Side-chain substitutions in a minibinder against a Nostocales peptidase S1 protein

The target was a peptidase S1 domain-containing protein from Nostocales, possibly a single domain of the full protein. Its site was a largely hydrophobic surface of strands and loops, with several charged side chains among them.

Target sequence: MTTLLESSVVRIYSNSGKVVGAGFLVSQQYILTCAHVVADALGIARNTAEMPDAKLRLDFPLLAAKEFFTAQVVFWRPVNPDELAEDIAGLKLESSPPDAAQPAKLVLK

Starting sequence of the 89-residue minibinder: GNSAAEELLAFLQKVAGPEVSFNNFEFEQVGESDDDDYKTKARVRGLPFRDPKSGRHYPMVETVITEYDKKTGETETIRDRFYQRYEPQ

Folding the sequences together gives this model.
């Protein structure tokens, strides 16, 4: 019997096809990850100030491993060595995630 | 301007719902899959983090993915955290 586990987890790939990091869904179309993961995926400096407009490649390893999706950067706080709370990127999927994808629940009651 | 945490909260409230709050930013998802080629385990968890330098509280999210390749016997682990760049303790 397979236990179905809903998952928010994604893997983010470089253009050469190497996994460079992870992220997670926060809603049906939106993903959070580290800005440095995006920078590594795109081959740009980790402290790049301007939000990248290139697309990211990713998959859902628990739901649809090696089935690739693309996303655009929509939130960008690059690495800043003086600020702990930087290094955040938000991504928007260009298509629907797998049906079993379940965003992380960011509110506990 | 606004701090990174304020901008992130505003973004999350826009895309994930207005009730998102860092005071309640606590969650965990754990899962695994097992097909002919790979066995994969993943965990994502969020919990409050207190920066010891500033005393401020931030969400901290850790994602761990472990993939076992059944053909090669090799395991690859990806571990990412954000809002936790240093733990100087």
């Amino acid at each position: 019997m397979t236990t179905l586990l809903e998952s928010s987890v994604v893997r983010i790939y470089s253009n050469s096809g190497k996994v460079v990091g992870a992220g997670f869904l926060v809603s049906q179309q939106y993903i959070l990850t580290c800005a440095h993961v995006v920078a590594d995926a795109l081959g740009i400096a980790r402290n790049t100030a301007e939000m990248p407009d290139a697309k990211l490649r990713l998959d859902f390893p628990l739901l649809a491993a090696k089935e690739f999706f693309t996303a655009q950067v929509v939130f960008w706080r690059p690495v800043n060595p003086d600020e702990l709370a930087e290094d955040i990127a938000g991504l928007k999927l260009e298509s629907s995630p797998p049906d079993a994808a379940q965003p992380a629940k960011l509110v506990l009651k | 301007g606004n701090s990174a945490a304020e901008e992130l909260l505003a973004f999350l409230q826009k895309v994930a719902g207005p009730e998102v709050s860092f005071n309640n930013f606590e969650f965990e998802q754990v899962g695994e899959s097992d097909d002919d080629d790979y066995k994969t385990k993943a965990r994502v968890r969020g919990l409050p983090f207190r920066d010891p330098k500033s005393g401020r509280h931030y969400p901290m999210v850790e994602t761990v993915i472990t993939e076992y390749d059944k053909k090669t016997g090799e395991t690859e682990t990806i571990r990412d955290r954000f809002y936790q760049r240093y733990e100087p303790q």

All structures and outcomes described here were predicted by computation, and none was measured in an experiment.

At the start, the binder's first helix lay against target Leu32, Phe75 and Ile88, while its four strands covered a region including target Val9, Arg11, Phe24 and Leu62. Each design introduced two substitutions into the running best, initially the starting sequence, and was compared with it.

1. V15S and A42K gave a large predicted loss, and the variant could not be placed reliably on the target. In the first helix, binder Val15 had rested against target Tyr30, and in the second strand Ala42 had met target Val9 and Leu62. A long, charged lysine probably suited those nonpolar neighbours poorly, although serine also removed hydrophobic surface. Neither substitution was kept.

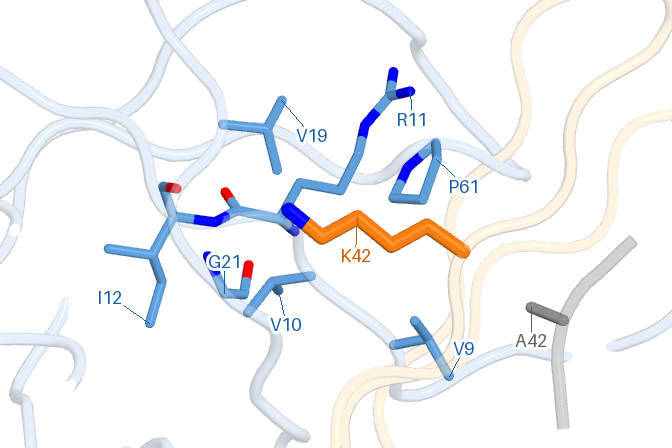
A42K laid onto the earlier pose, with the old side chain gray, the new one orange and target residues, including Val9, Arg11 and Pro61, blue. Each close-up shows one of several predicted models, with close polar atoms joined by dashes; the text follows the consensus of the predictions, so the two can differ.

2. N2S with I78L left the prediction essentially unchanged. Binder position 2, in a loop, only grazed target Arg77 with either side chain. In the fourth strand, Leu78 kept isoleucine's contacts with target Val19 and Gly21 and added Ala22, suggesting room for either isomer. The starting sequence remained the running best.

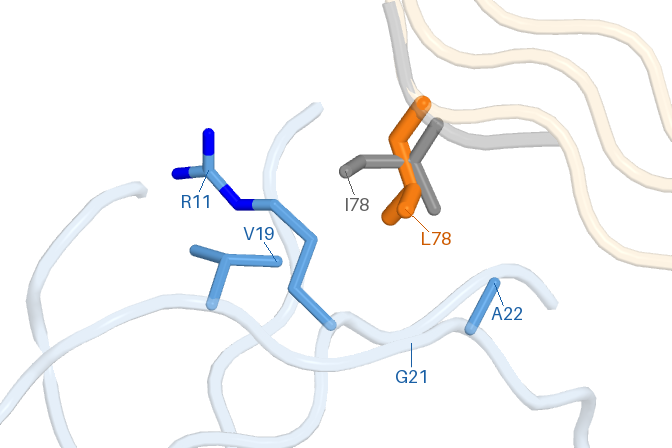
I78L beside target Arg11, Val19, Gly21 and Ala22.

3. A4S and Q13R produced a predicted gain. In the first helix, binder Ala4 had touched target Ala85 and Glu86, whereas Ser4 lay against target Arg77 and hydrogen-bonded to Glu86. A small hydroxyl group plausibly suited this charged patch. Binder position 13 made no lasting target contact before or after, but its contribution could not be separated. This design became the running best.

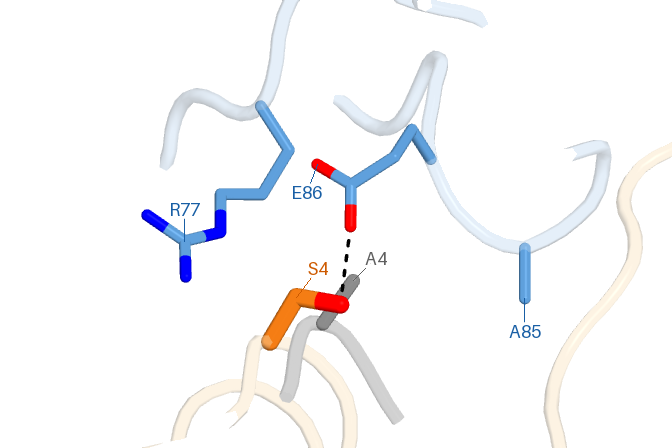
A4S with target Arg77, Ala85 and Glu86.

4. S21N and F25Y, both in a binder loop, led to a predicted loss and were discarded. Asn21 preserved the main-chain hydrogen bond to target Leu106 but gave up serine's contact with target Leu108. Tyr25 met target Leu106 as phenylalanine had. The missing contact, or a new hydroxyl near a nonpolar side chain, may have been responsible.

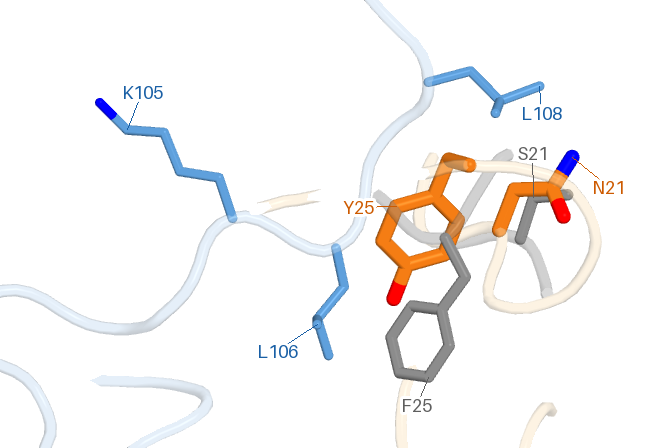
S21N and F25Y near target Lys105, Leu106 and Leu108.

5. With L8A and F25I, the result was a predicted loss. Binder Leu8 had reached from the helix to target Phe75 and Ile88, but alanine reached only Phe75. In the loop, Ile25 retained little of phenylalanine's contact with target Leu106. Both substitutions reduced hydrophobic coverage, a likely cause, and neither was retained.

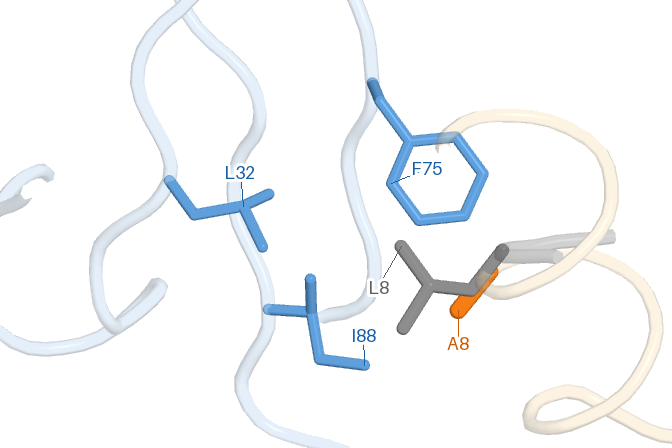
L8A facing target Leu32, Phe75 and Ile88.

6. Y58V and I65E, in the third strand, caused a large predicted loss and were rejected. Binder Tyr58 had hydrogen-bonded to target Glu83 and covered Leu84 and Ala85; valine maintained none of this. Glu65 formed a salt bridge with target Arg11 but lost isoleucine's contact with Val9. Binder Arg56 and Arg85 also lost their salt bridges to target Glu83. The new charge pair apparently could not offset these losses.

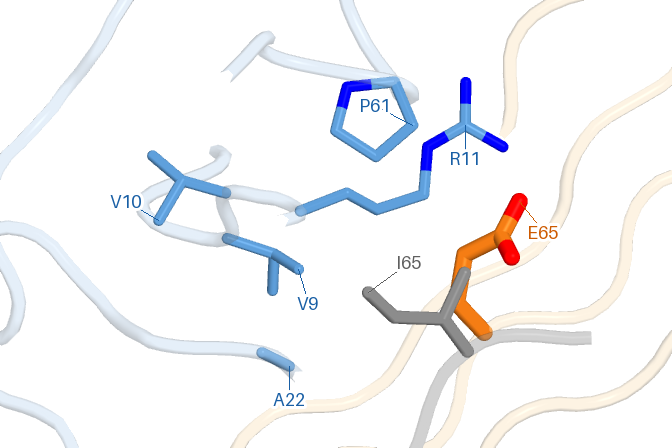
I65E among target Val9, Arg11, Ala22 and Pro61.

7. L8F together with L47R yielded a predicted gain. Binder Phe8 kept the contacts with target Phe75 and Ile88 and also reached Leu32, which Leu8 had stopped touching in design 3. The larger ring probably filled this hydrophobic patch more completely. Position 47, in the binder's second strand, had no stable target contact in either form, although an indirect effect remained possible. Both substitutions entered the running best.

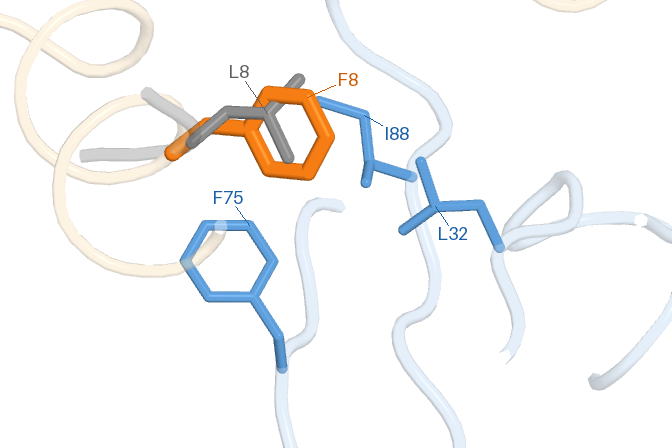
L8F with target Leu32, Phe75 and Ile88.

8. Combining F8I and S33N brought a large predicted loss. Binder Ile8 still touched target Phe75 and Ile88 but fell short of Leu32, while Asn33 in the first strand met target Leu62 just as serine had. Elsewhere, binder Val44 parted from target Phe24. The shorter, branched side chain at position 8 seemed the likelier cause, and the pair was dropped.

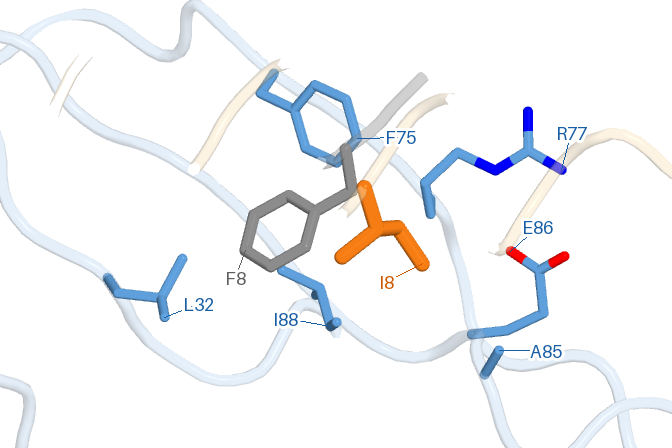
F8I near target Leu32, Phe75, Arg77 and Ile88.

9. E7K and I65Q resulted in a large predicted loss and were not adopted. In the helix, binder Glu7 had formed a salt bridge with target Arg77, and lysine put a positive charge beside that arginine instead. Gln65 hydrogen-bonded to the backbone of target Val10 and stayed against Val9 and Arg11, but left Pro61. Charge repulsion and a polar amide in a partly nonpolar setting could both have contributed.

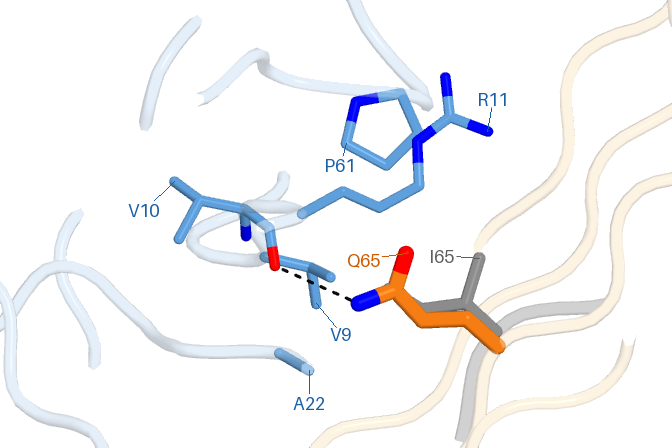
I65Q beside target Val9, Val10, Arg11 and Pro61.

10. N24D and D34S were neutral in the prediction. Binder loop residue 24 merely exchanged a glancing contact with target Lys109 for one with Leu108. In the first strand, Ser34 lacked the main-chain hydrogen bond that aspartate had made to target Met1. These particular contacts at the target's chain ends appeared to matter little, and the running best stood.

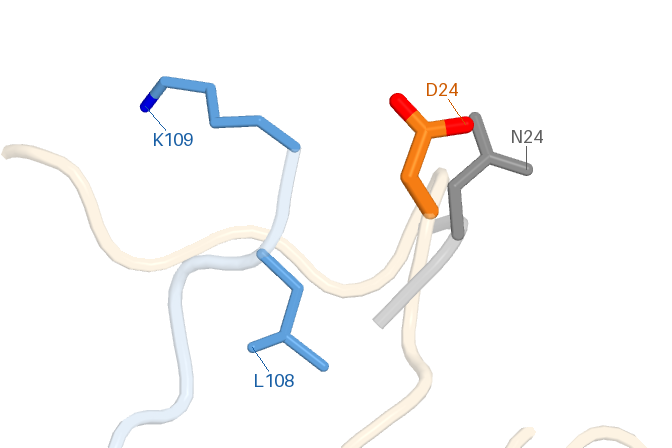
N24D near target Leu108 and Lys109.

11. For I65L and E67M, a loss was predicted. Binder Leu65 stayed against target Arg11 but traded Val9 and Pro61 for Ala22. Further along the third strand, Glu67 had formed salt bridges with target Arg11 and Lys66, which methionine replaced with a nonpolar contact to Val19. Either the altered branching or the missing charge could explain the result. Both substitutions were set aside.

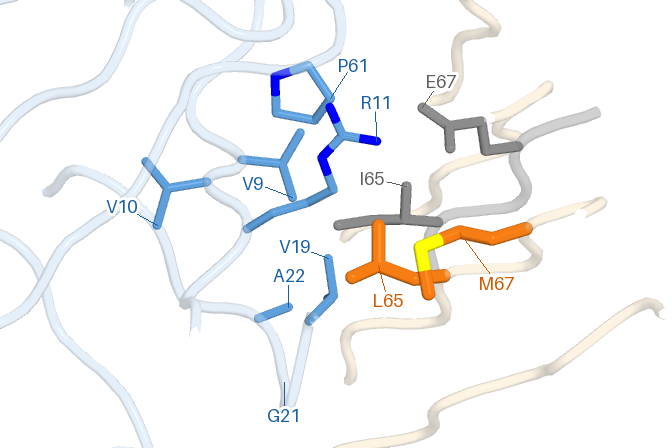
I65L and E67M with target Val9, Arg11, Val19, Ala22 and Pro61.

12. L12I and E19P gave a predicted loss, leaving the running best as it was. Binder Leu12 had spanned target Val26, Leu32 and Leu106, whereas isoleucine touched only Leu32. Branching close to the backbone probably restricted its reach from the helix. Binder residue 19 only skimmed the target in either form, though proline may also have constrained its loop.

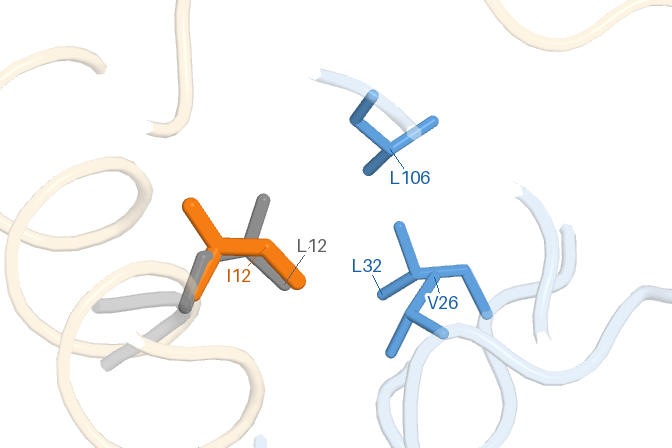
L12I facing target Val26, Leu32 and Leu106.

13. V20Y paired with E67D ended in a predicted loss and was not kept. Binder Tyr20 engaged more of the target than valine had, contacting Val26 and Leu106 and hydrogen-bonding to the backbone of Val26 and Ala104. However, binder Leu12 lost target Leu32, and binder Ser21 lost its hold on target Leu106 and Leu108. The shorter Asp67 paired with target Arg11 but no longer with Lys66. The tyrosine may have won its contacts at its neighbours' expense.

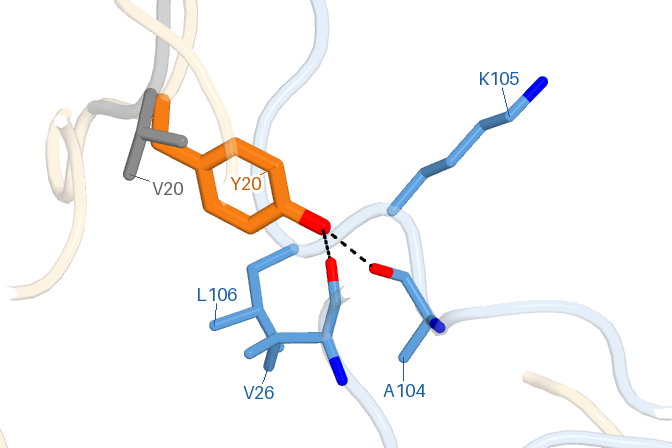
V20Y among target Val26, Ala104, Lys105 and Leu106.

14. P59V and T66I, both in the third strand, brought a predicted gain. Neither position touched the target consistently before or after, so direct contacts did not explain it. Valine and isoleucine generally favor strands, whereas proline interrupts their hydrogen bonding, and the sheet may have become more regular. Elsewhere, binder Phe27 gained target Phe24 and Lys105, while binder Ser21 lost target Leu106 and Leu108. This design became the running best.

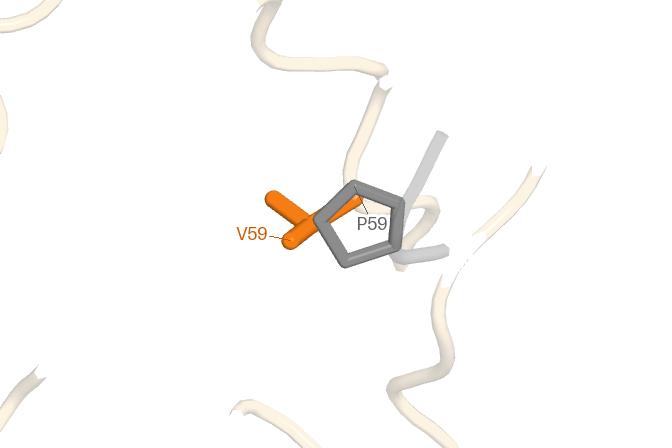
P59V, with no target residue close enough to be drawn.

15. E26R and R85Q made no appreciable difference to the prediction. Binder Arg26 kept the loop's main-chain hydrogen bond to target Leu108, leaned against that residue and added a main-chain bond to Leu106. Position 85, in the binder's fourth strand, only brushed target Ala85 either way. The added contacts brought no evident benefit, and the pair was not carried forward.

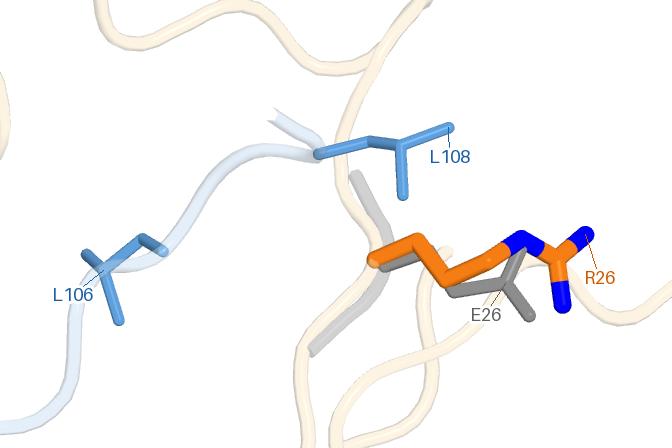
E26R alongside target Leu106 and Leu108.

16. With A16Q and Y58L, the prediction stayed about level. Binder Ala16 had touched target Val26 from the helix; glutamine hydrogen-bonded to the backbone of target Val26, Ala104 and Leu106. Leu58 kept contact with target Leu84 but lost Ala85 and tyrosine's hydrogen bond to Glu83. The changes may have cancelled, or each may have mattered little. The running best was unchanged.

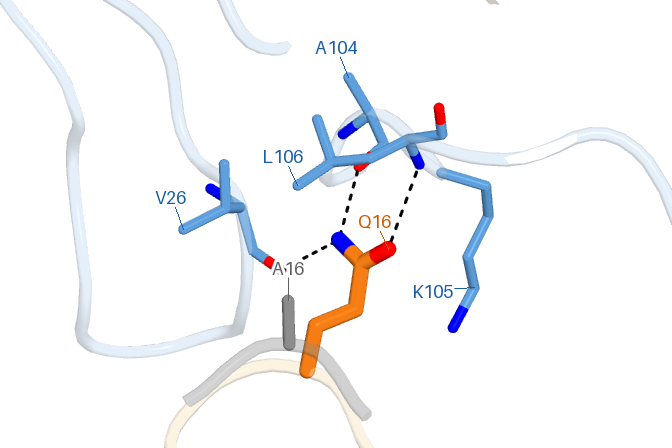
A16Q with target Val26, Ala104, Lys105 and Leu106.

17. F8H and R81Y produced a large predicted loss and were discarded. Binder His8 retained target Phe75 and Ile88 but not Leu32, while residue 81 in the fourth strand remained marginal, near target Cys34. The smaller, more polar ring probably suited the hydrophobic patch poorly. This agreed with the alanine and isoleucine designs, although position 8 was never changed alone.

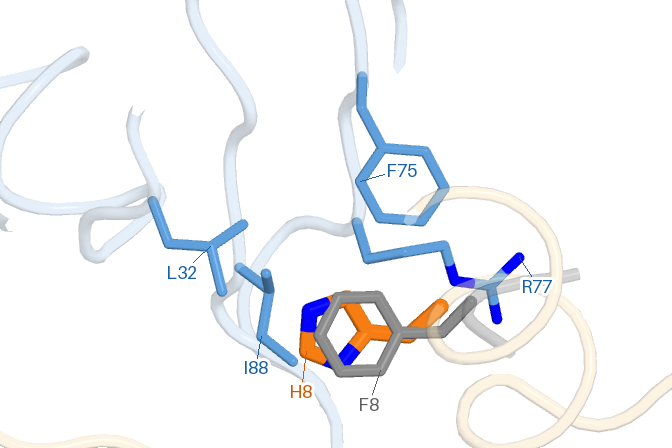
F8H beside target Leu32, Phe75, Arg77 and Ile88.

18. Y58Q and R85K led to a large predicted loss. Binder Gln58 lost the hydrogen bond to target Glu83 and scarcely reached Leu84 and Ala85, although Lys85 gained a salt bridge to target Glu83. Since leucine had been tolerated in design 16 and valine had accompanied a loss, hydrophobic reach from position 58 to target Leu84 plausibly mattered more than the hydrogen bond. Neither substitution was kept.

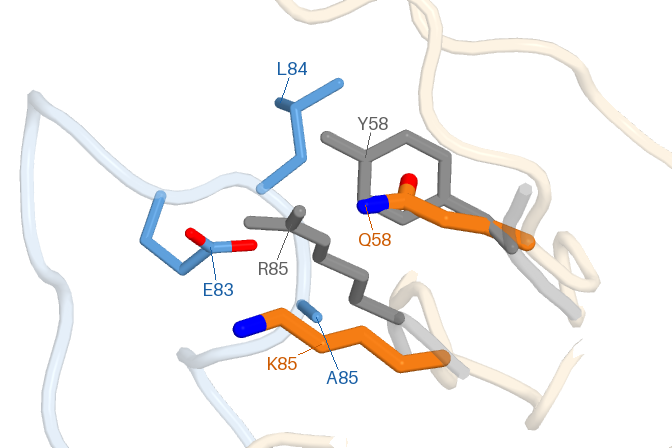
Y58Q and R85K near target Glu83, Leu84 and Ala85.

19. E26R with S33P gave a large predicted loss, with no dependable arrangement of the complex, and was rejected. Binder Glu26 had made a main-chain hydrogen bond to target Leu108, and Ser33 had touched target Leu62. Because E26R had been tolerated in design 15, proline was the likelier cause. Lacking an amide hydrogen, it may have distorted the first strand where the flanking residues paired with the target's amino-terminal backbone.

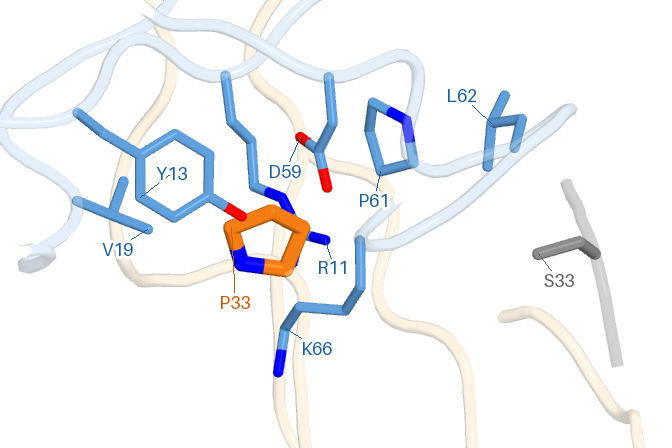
S33P laid onto the earlier pose, near target Pro61, Leu62 and Lys66.

The best design overall was design 14, which carried A4S, L8F, Q13R, L47R, P59V and T66I. It showed a large predicted gain over the start, and its interface was modelled with confidence.

Final sequence: GNSSAEEFLAFLRKVAGPEVSFNNFEFEQVGESDDDDYKTKARVRGRPFRDPKSGRHYVMVETVIIEYDKKTGETETIRDRFYQRYEPQ

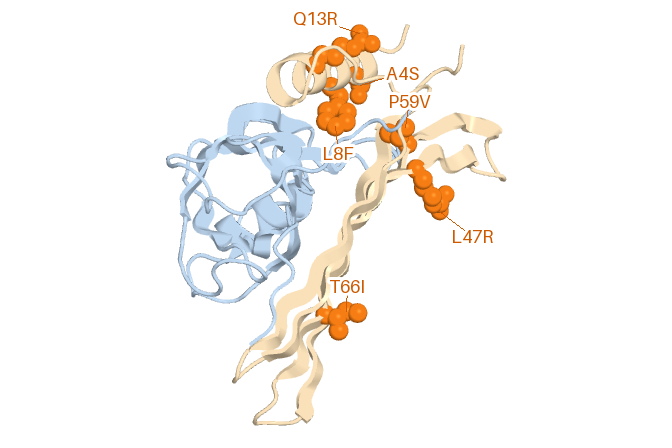
The whole final complex, with the target pale blue, the binder pale orange and side chains that differ from the start as orange spheres.

Although the substitutions came in pairs, the predictions pointed to several preferences. On the binder's helix, they favored phenylalanine at position 8 against target Leu32, Phe75 and Ile88, leucine at 12 reaching target Leu32 and Leu106, and a small hydrogen-bonding serine at 4 beside target Arg77 and Glu86. On the sheet, they favored alanine at 42 and isoleucine at 65 near target Val9, glutamate at 67 opposite target Arg11, and a sizeable hydrophobic side chain such as tyrosine at 58 against target Leu84. Strand-forming residues at 59 and 66 were favored even without target contact.

The predictions disfavored designs with a smaller or polar residue at binder position 8, positive charge at 7, lysine at 42, polar residues at 65 or proline at 33. New hydrogen bonds and salt bridges generally did not make up for lost hydrophobic contact.